# Reading an antibody interface on a DUF3303 protein, mutation by mutation

The surface this antibody covers is mostly helical. One stretch offers small alanines among polar side chains and leads into a short strand, while another presents methionine, tryptophan and proline beside a polar patch. It belongs to a DUF3303 domain-containing protein from the Terrabacteria group.

Target sequence: MLFHITHRHDESTCPLHDEELGNATFGTVLATLEANVDNVIGAWTDPAGHRVFFVVEASDATQILMGLWPIIPAGTADIVPVLDTAKMLAAREEKLKS

Starting antibody Fv: VH: QVQLQESGPGLVAPSQSLSITCTVSGFSLSSKNINWVRQPPGKGLEWLGMITTSGSTSYNSALKSRLSISKDNSKSQVFLKMNSLHTDDTARYYCARVTHGSADYWGQGTTLTVSS VL: DIVLTQSPASLSASVGETVTITCRASGNADFFLAWYQQKQGKSPQLLVYYADRLADGVPSRFSGSGSGTQYSLKINSLQPDDFGSYYCQHQYGLTGTFGGGTKLEIK

All structures and outcomes here come from computation, not from experiment.

H: and L: mark the antibody's heavy and light chains, and residues without a prefix belong to the target. Numbering runs sequentially along each chain. Each trial is compared with the current lead, which at first is the starting design.

## Trial 1: L:Y50F

How does L:Y50F rate as a change to binding?

Prediction: Very harmful, most likely.

In CDR-L2, L:Tyr50 hydrogen bonds to Asn36 and rests against Asn36, Thr62 and Met66. Phenylalanine lacks the hydroxyl, loses that bond and lies against Met66 and Trp69 instead. The bond from H:His100 to Gln63 also disappears, suggesting that the hydroxyl helps organize this polar patch.

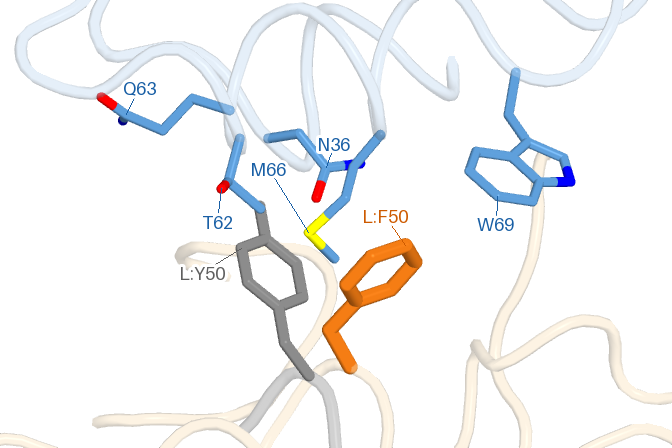
L:Y50F beside Asn36, Thr62, Gln63, Met66 and Trp69, with the old side chain gray, the new one orange and target residues blue. Here and below, any dashes link polar atoms that lie close in one sampled model; the text counts only contacts that most of the models share.

## Trial 2: L:F32G, L:Y92F and L:G93E

What are L:F32G, L:Y92F and L:G93E likely to do to binding?

Prediction: Likely diminish it greatly.

In the lead, L:Phe32 of CDR-L1 covers Met66 and Trp69. In CDR-L3, L:Tyr92 meets Trp69 and Pro70, and the L:Gly93 backbone bonds to Thr32. The variant has no reliable modelled position. Losing a ring or crowding the glycine site could be responsible, but the effects cannot be separated.

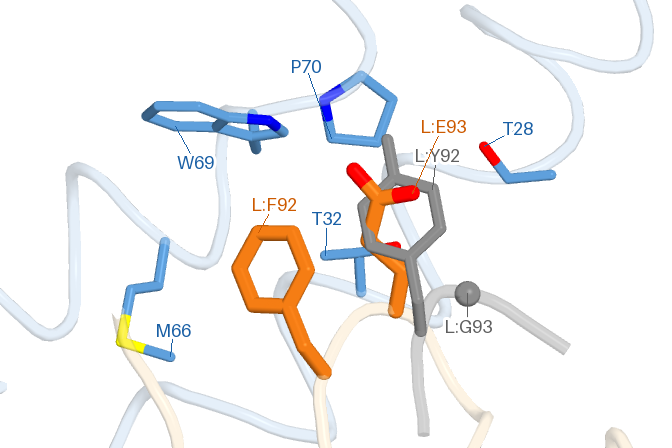
L:Y92F and L:G93E with Thr28, Thr32, Met66, Trp69 and Pro70.

## Trial 3: H:S31Q and H:H100N

Might the variant with H:S31Q and H:H100N bind more poorly?

Prediction: No, it should bind better.

H:Gln31 in CDR-H1 leans on Asn39, as serine did. H:Asn100 in CDR-H3 keeps histidine's backbone bond to Ala35 and its hydrogen bond to Gln63, with less packing there. A compact amide may suit this polar spot, though the contacts do not clearly explain the gain or assign it to either mutation. Both join the lead.

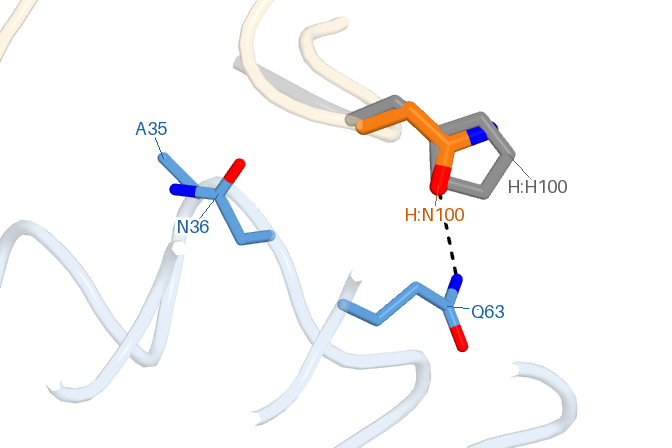
H:H100N with Ala35, Asn36 and Gln63.

## Trial 4: H:S30H and H:T53K

How do H:S30H and H:T53K change binding?

Prediction: They erode it.

H:His30, like the serine before it, only grazes Asn39. In CDR-H2, H:Lys53 gives up threonine's hydrogen bond to Glu34, stays against that residue and reaches Val40, bonding to its backbone. L:Phe32 gains contact with Thr32, but H:Ser54 loses its backbone bond to Glu34. The long lysine may unsettle the loop, and it forms no salt bridge in return.

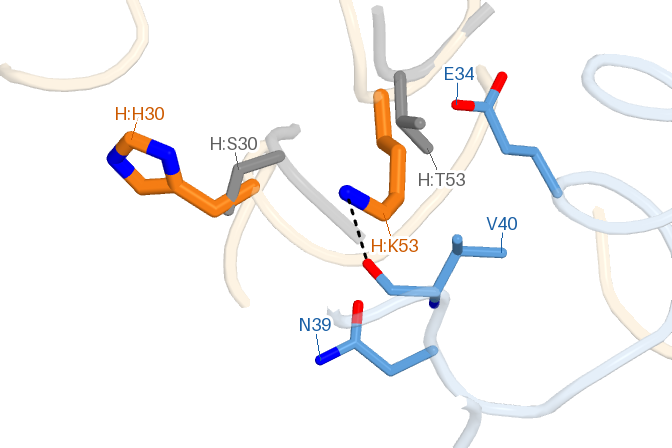
H:T53K and H:S30H with Glu34, Asn39 and Val40.

## Trial 5: H:T52N and H:G101R

Is the pairing of H:T52N and H:G101R favourable or unfavourable for binding?

Prediction: Strongly unfavourable.

In the lead, H:Thr52 sits against Ala31, and H:Gly101 uses its backbone to bond with Ala35 and Asn36. No convincing complex emerges for the variant. Such a close backbone approach probably leaves little room for arginine, although the asparagine may contribute too.

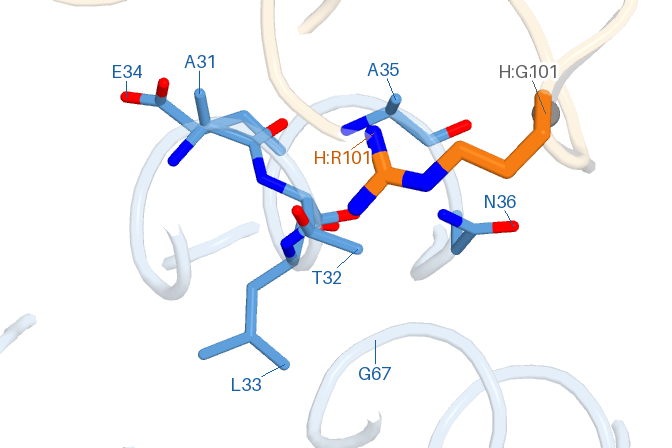
H:G101R laid onto the earlier design's pose, near Ala31, Thr32, Glu34, Ala35 and Asn36.

## Trial 6: L:Y50F

Does L:Y50F enhance affinity when made in the current lead?

Prediction: No, affinity is sharply diminished.

L:Tyr50 still bonds to Asn36 and touches Thr62 and Met66 in this lead. Without its hydroxyl, the antibody cannot be placed with confidence. The same result in a second background strengthens the inference that a ring alone is not enough.

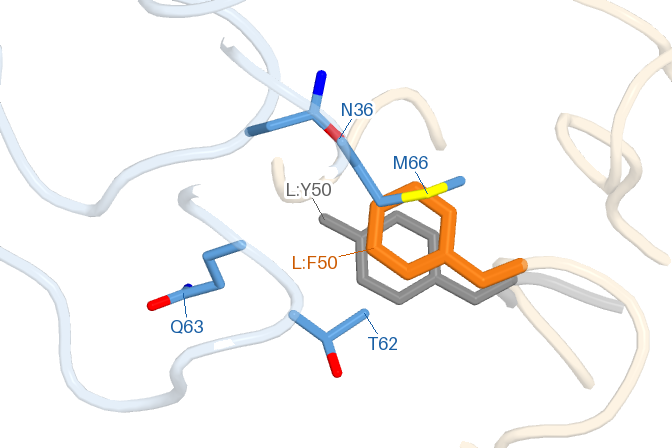
L:Y50F overlaid on the earlier design's pose, with Asn36, Thr62, Gln63 and Met66.

## Trial 7: L:G93T

How does L:G93T rate as a modification to binding?

Prediction: Harmful, most likely.

Threonine trades glycine's backbone bond to Thr32 for contact with Thr28. L:Tyr50 picks up Gln63, but L:Tyr92 leaves Pro70 and H:Ser54 loses its hydrogen bonding to Glu34. With losses on both chains, the branched side chain appears to shift how the whole antibody sits.

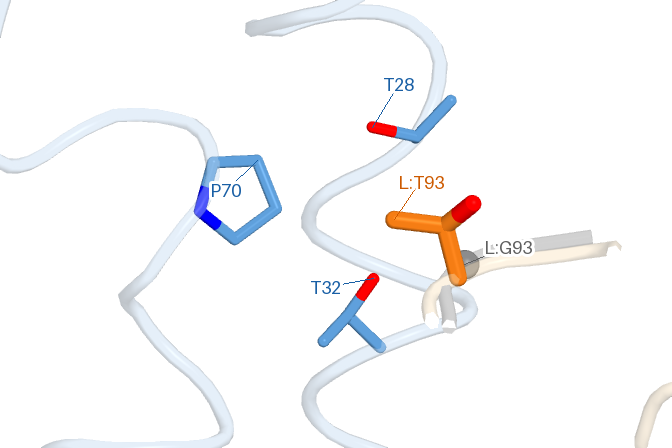
L:G93T with Thr28, Thr32 and Pro70.

## Trial 8: L:Y50D and L:G93D

What are L:Y50D and L:G93D likely to do to binding?

Prediction: Likely weaken it severely.

Aspartates replace the tyrosine that bonds to Asn36 and the glycine that bonds to Thr32, and the model finds no dependable arrangement. A short, charged side chain is a poor substitute for a ring beside Met66. Both positions have proved sensitive alone, so either mutation could be responsible.

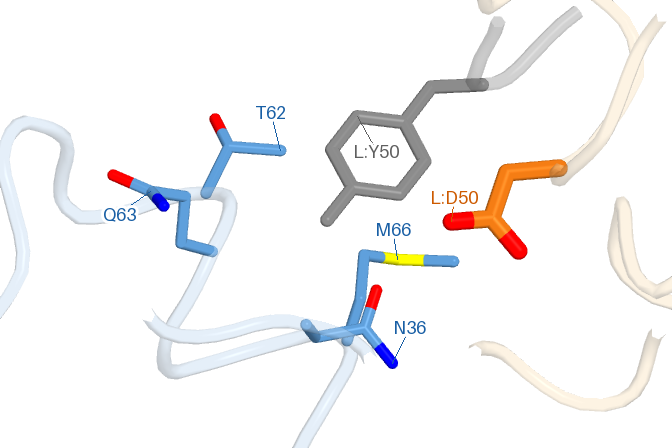
L:Y50D with Asn36, Thr62, Gln63 and Met66.

## Trial 9: H:N100W and H:G101Y

Might H:N100W with H:G101Y be expected to bind more poorly?

Prediction: Yes, far poorer binding is expected.

H:Asn100 and H:Gly101 hold the CDR-H3 backbone against Ala35, while also bonding to Gln63 and Asn36 respectively. With large aromatics at both positions, the modelled placement becomes uncertain. The rings plausibly keep the loop from approaching the helix.

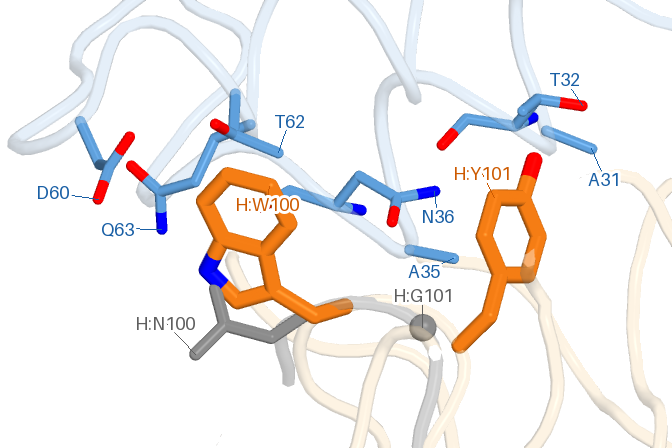
H:N100W and H:G101Y superimposed on the earlier design's pose, near Ala35, Asn36, Asp60, Thr62 and Gln63.

## Trial 10: H:K32H and L:Y50F

How do H:K32H and L:Y50F change binding?

Prediction: They erode it badly.

H:Lys32 in CDR-H1 only brushes Asp38 in this lead, whereas L:Tyr50 bonds to Asn36. The variant yields no trustworthy complex. L:Y50F did the same alone, so little can be learned about the histidine.

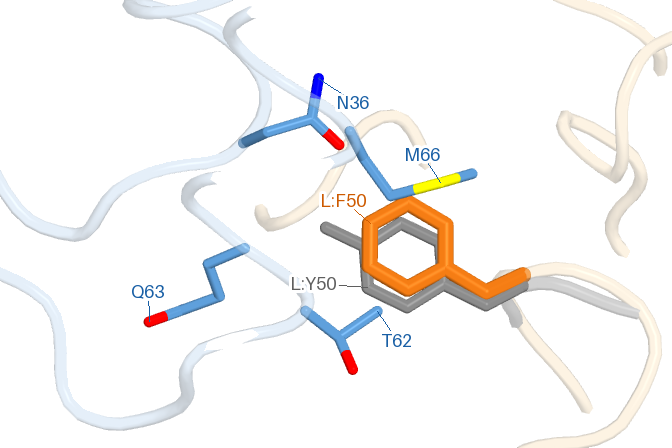
L:Y50F placed on the earlier design's pose, with Asn36, Thr62, Gln63 and Met66.

## Trial 11: H:T53A

Is H:T53A favourable or unfavourable for binding?

Prediction: Favourable.

Alanine stays against Glu34 but cannot make threonine's hydrogen bond, so that bond is evidently dispensable. The contacts alone do not explain the gain. Perhaps a smaller side chain lets the loop settle while H:Ser54 satisfies the glutamate. The mutation is carried forward.

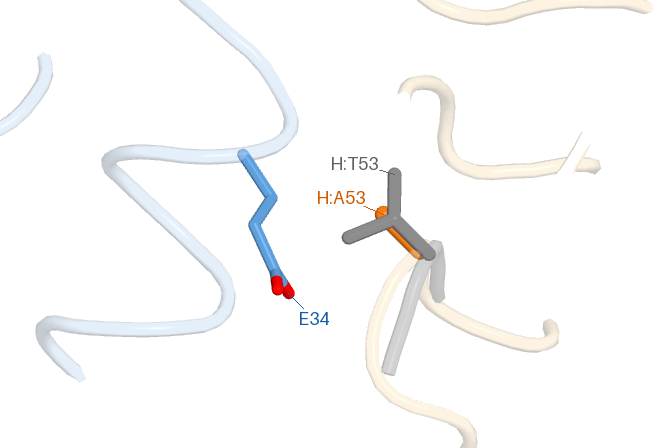
H:T53A beside Glu34.

## Trial 12: H:T99L, L:F31Y and L:L94Y

Do H:T99L, L:F31Y and L:L94Y enhance affinity over the current lead?

Prediction: Yes, affinity is enhanced.

Where H:Thr99 in CDR-H3 just skims Ala35, leucine also lightly reaches Asn36, Val37, Asp38 and Gln63. L:Tyr31 remains at the fringe of Met66, and L:Tyr94 keeps leucine's contact with Ala31. Fuller coverage of the surface may help, but no single mutation can take the credit. All three enter the lead.

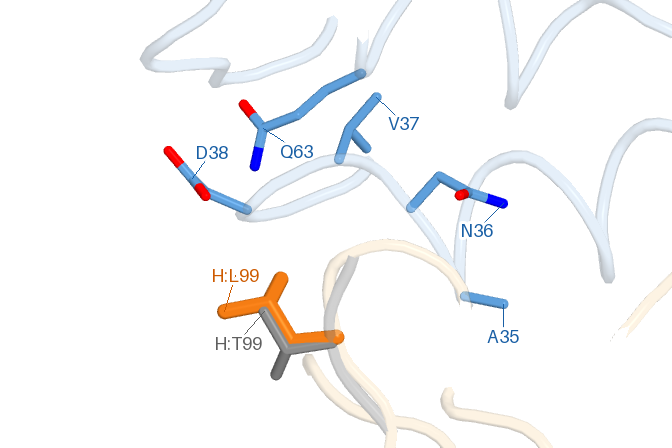
H:T99L with Ala35, Asn36, Val37, Asp38 and Gln63.

## Trial 13: H:T52I, H:N100Y and L:Y94T

How do H:T52I, H:N100Y and L:Y94T rate together for binding?

Prediction: Very harmful, most likely.

H:Ile52 keeps threonine's contact with Ala31. H:Tyr100 retains the backbone bond to Ala35 but now rests against Gln63 without bonding to it. L:Thr94 only skirts Thr28 and Ala31, losing tyrosine's closer fit. The missing bond and thinner cover over Ala31 are both plausible causes.

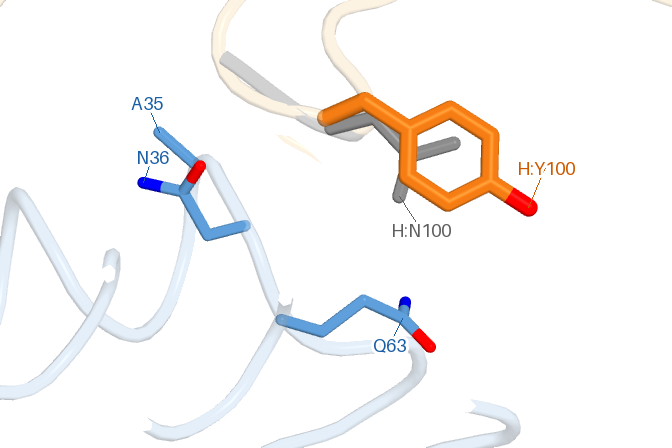
H:N100Y with Ala35, Asn36 and Gln63.

## Trial 14: L:D30W

What is L:D30W likely to do to binding?

Prediction: Likely very little.

L:Asp30 in CDR-L1 both touches Trp69 and hydrogen bonds to it. Tryptophan keeps the contact and drops the bond, so its broader surface may roughly compensate. The lead keeps aspartate.

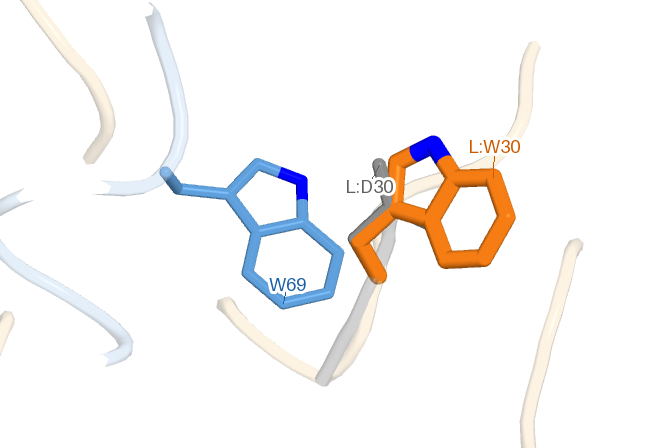
L:D30W beside Trp69.

## Trial 15: H:N33H, H:A53H and L:F32I

Might the variant with H:N33H, H:A53H and L:F32I bind more poorly?

Prediction: Yes, much poorer binding is expected.

H:Asn33 in CDR-H1 bonds to the Ala31 backbone and touches Glu34, whereas histidine meets only Ala35. H:His53 adds a bond to Glu34 and contact with Val40, but H:Ser54 stops bonding to Glu34 and H:Thr52 leaves Ala31. L:Ile32 keeps Met66 and loses Trp69. The damage is too widespread to pin on one mutation.

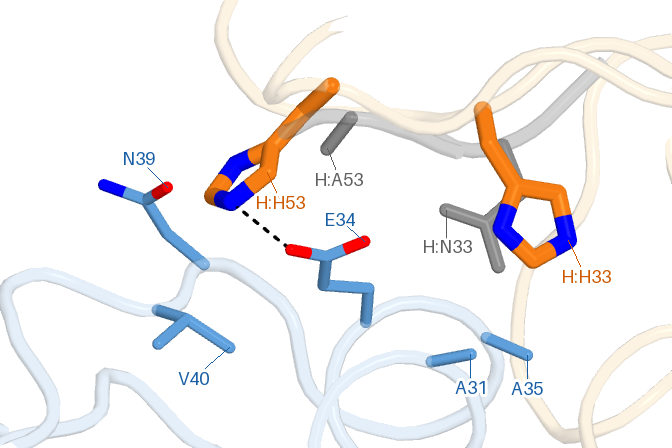
H:N33H and H:A53H with Ala31, Glu34, Ala35, Asn39 and Val40.

## Trial 16: H:T52R

How does H:T52R change binding?

Prediction: It erodes it.

Arginine keeps threonine's contact with Ala31 and reaches Glu34 without forming a salt bridge. L:Phe32 gains Thr32, while L:Tyr94 gains Thr28 and a bond to the Gly27 backbone. However, H:Asn33 and L:Gly93 lose their bonds to Ala31 and Thr32, and H:Ala53 leaves Glu34. The new contacts apparently cannot replace those anchors.

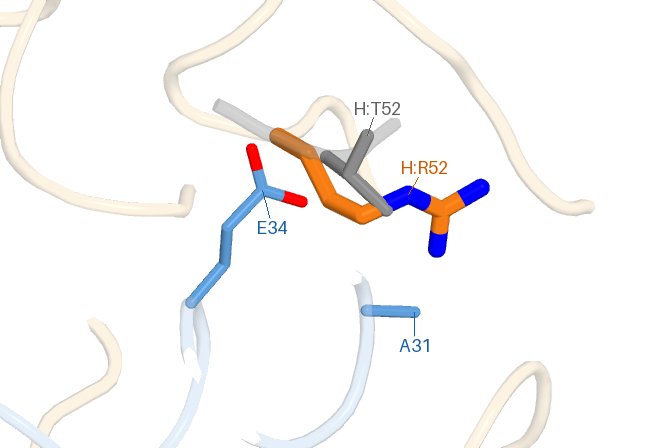
H:T52R with Ala31 and Glu34.

## What this target wants from a binder

The best design is the lead from trial 12, carrying H:S31Q, H:T53A, H:T99L, H:H100N, L:F31Y and L:L94Y. It is predicted to bind far better than the start, with a confidently modelled interface.

Final sequence: VH: QVQLQESGPGLVAPSQSLSITCTVSGFSLSQKNINWVRQPPGKGLEWLGMITASGSTSYNSALKSRLSISKDNSKSQVFLKMNSLHTDDTARYYCARVLNGSADYWGQGTTLTVSS VL: DIVLTQSPASLSASVGETVTITCRASGNADYFLAWYQQKQGKSPQLLVYYADRLADGVPSRFSGSGSGTQYSLKINSLQPDDFGSYYCQHQYGYTGTFGGGTKLEIK

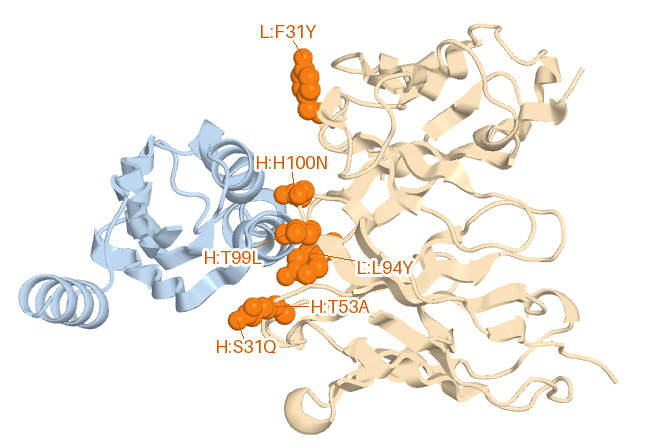
The whole final complex, with the target pale blue, the binder pale orange and side chains that differ from the start as orange spheres.

The predictions favor a close, hydrogen-bonded fit along the helix from Ala31 to Asn36. H:Asn33 bonds to the Ala31 backbone, H:Ser54 holds Glu34, and the backbones of L:Gly93, H:Asn100 and H:Gly101 meet Thr32, Ala35 and Asn36. Small side chains suit H:Thr52 and H:Ala53, with larger ones accommodated at H:Leu99 and L:Tyr94. On the adjoining strand, H:Gln31 meets Asn39 and H:Lys32 bonds to the Asp38 backbone.

Across the other helical stretch, they favor aromatics at L:Phe32 and L:Tyr92 over Met66, Trp69 and Pro70, a compact polar partner for Gln63, and the L:Arg53 salt bridge to Asp60. The clearest requirement is L:Tyr50, whose hydroxyl reaches Asn36 while its ring covers Thr62 and Met66. Position L:30 accepts either aspartate or tryptophan.

The predictions argue against removing that hydroxyl, giving L:Gly93 a side chain or placing long, positive residues near Glu34 for their charge alone. Bulk at H:100 and H:101 also looks risky, though it is tested only in combinations.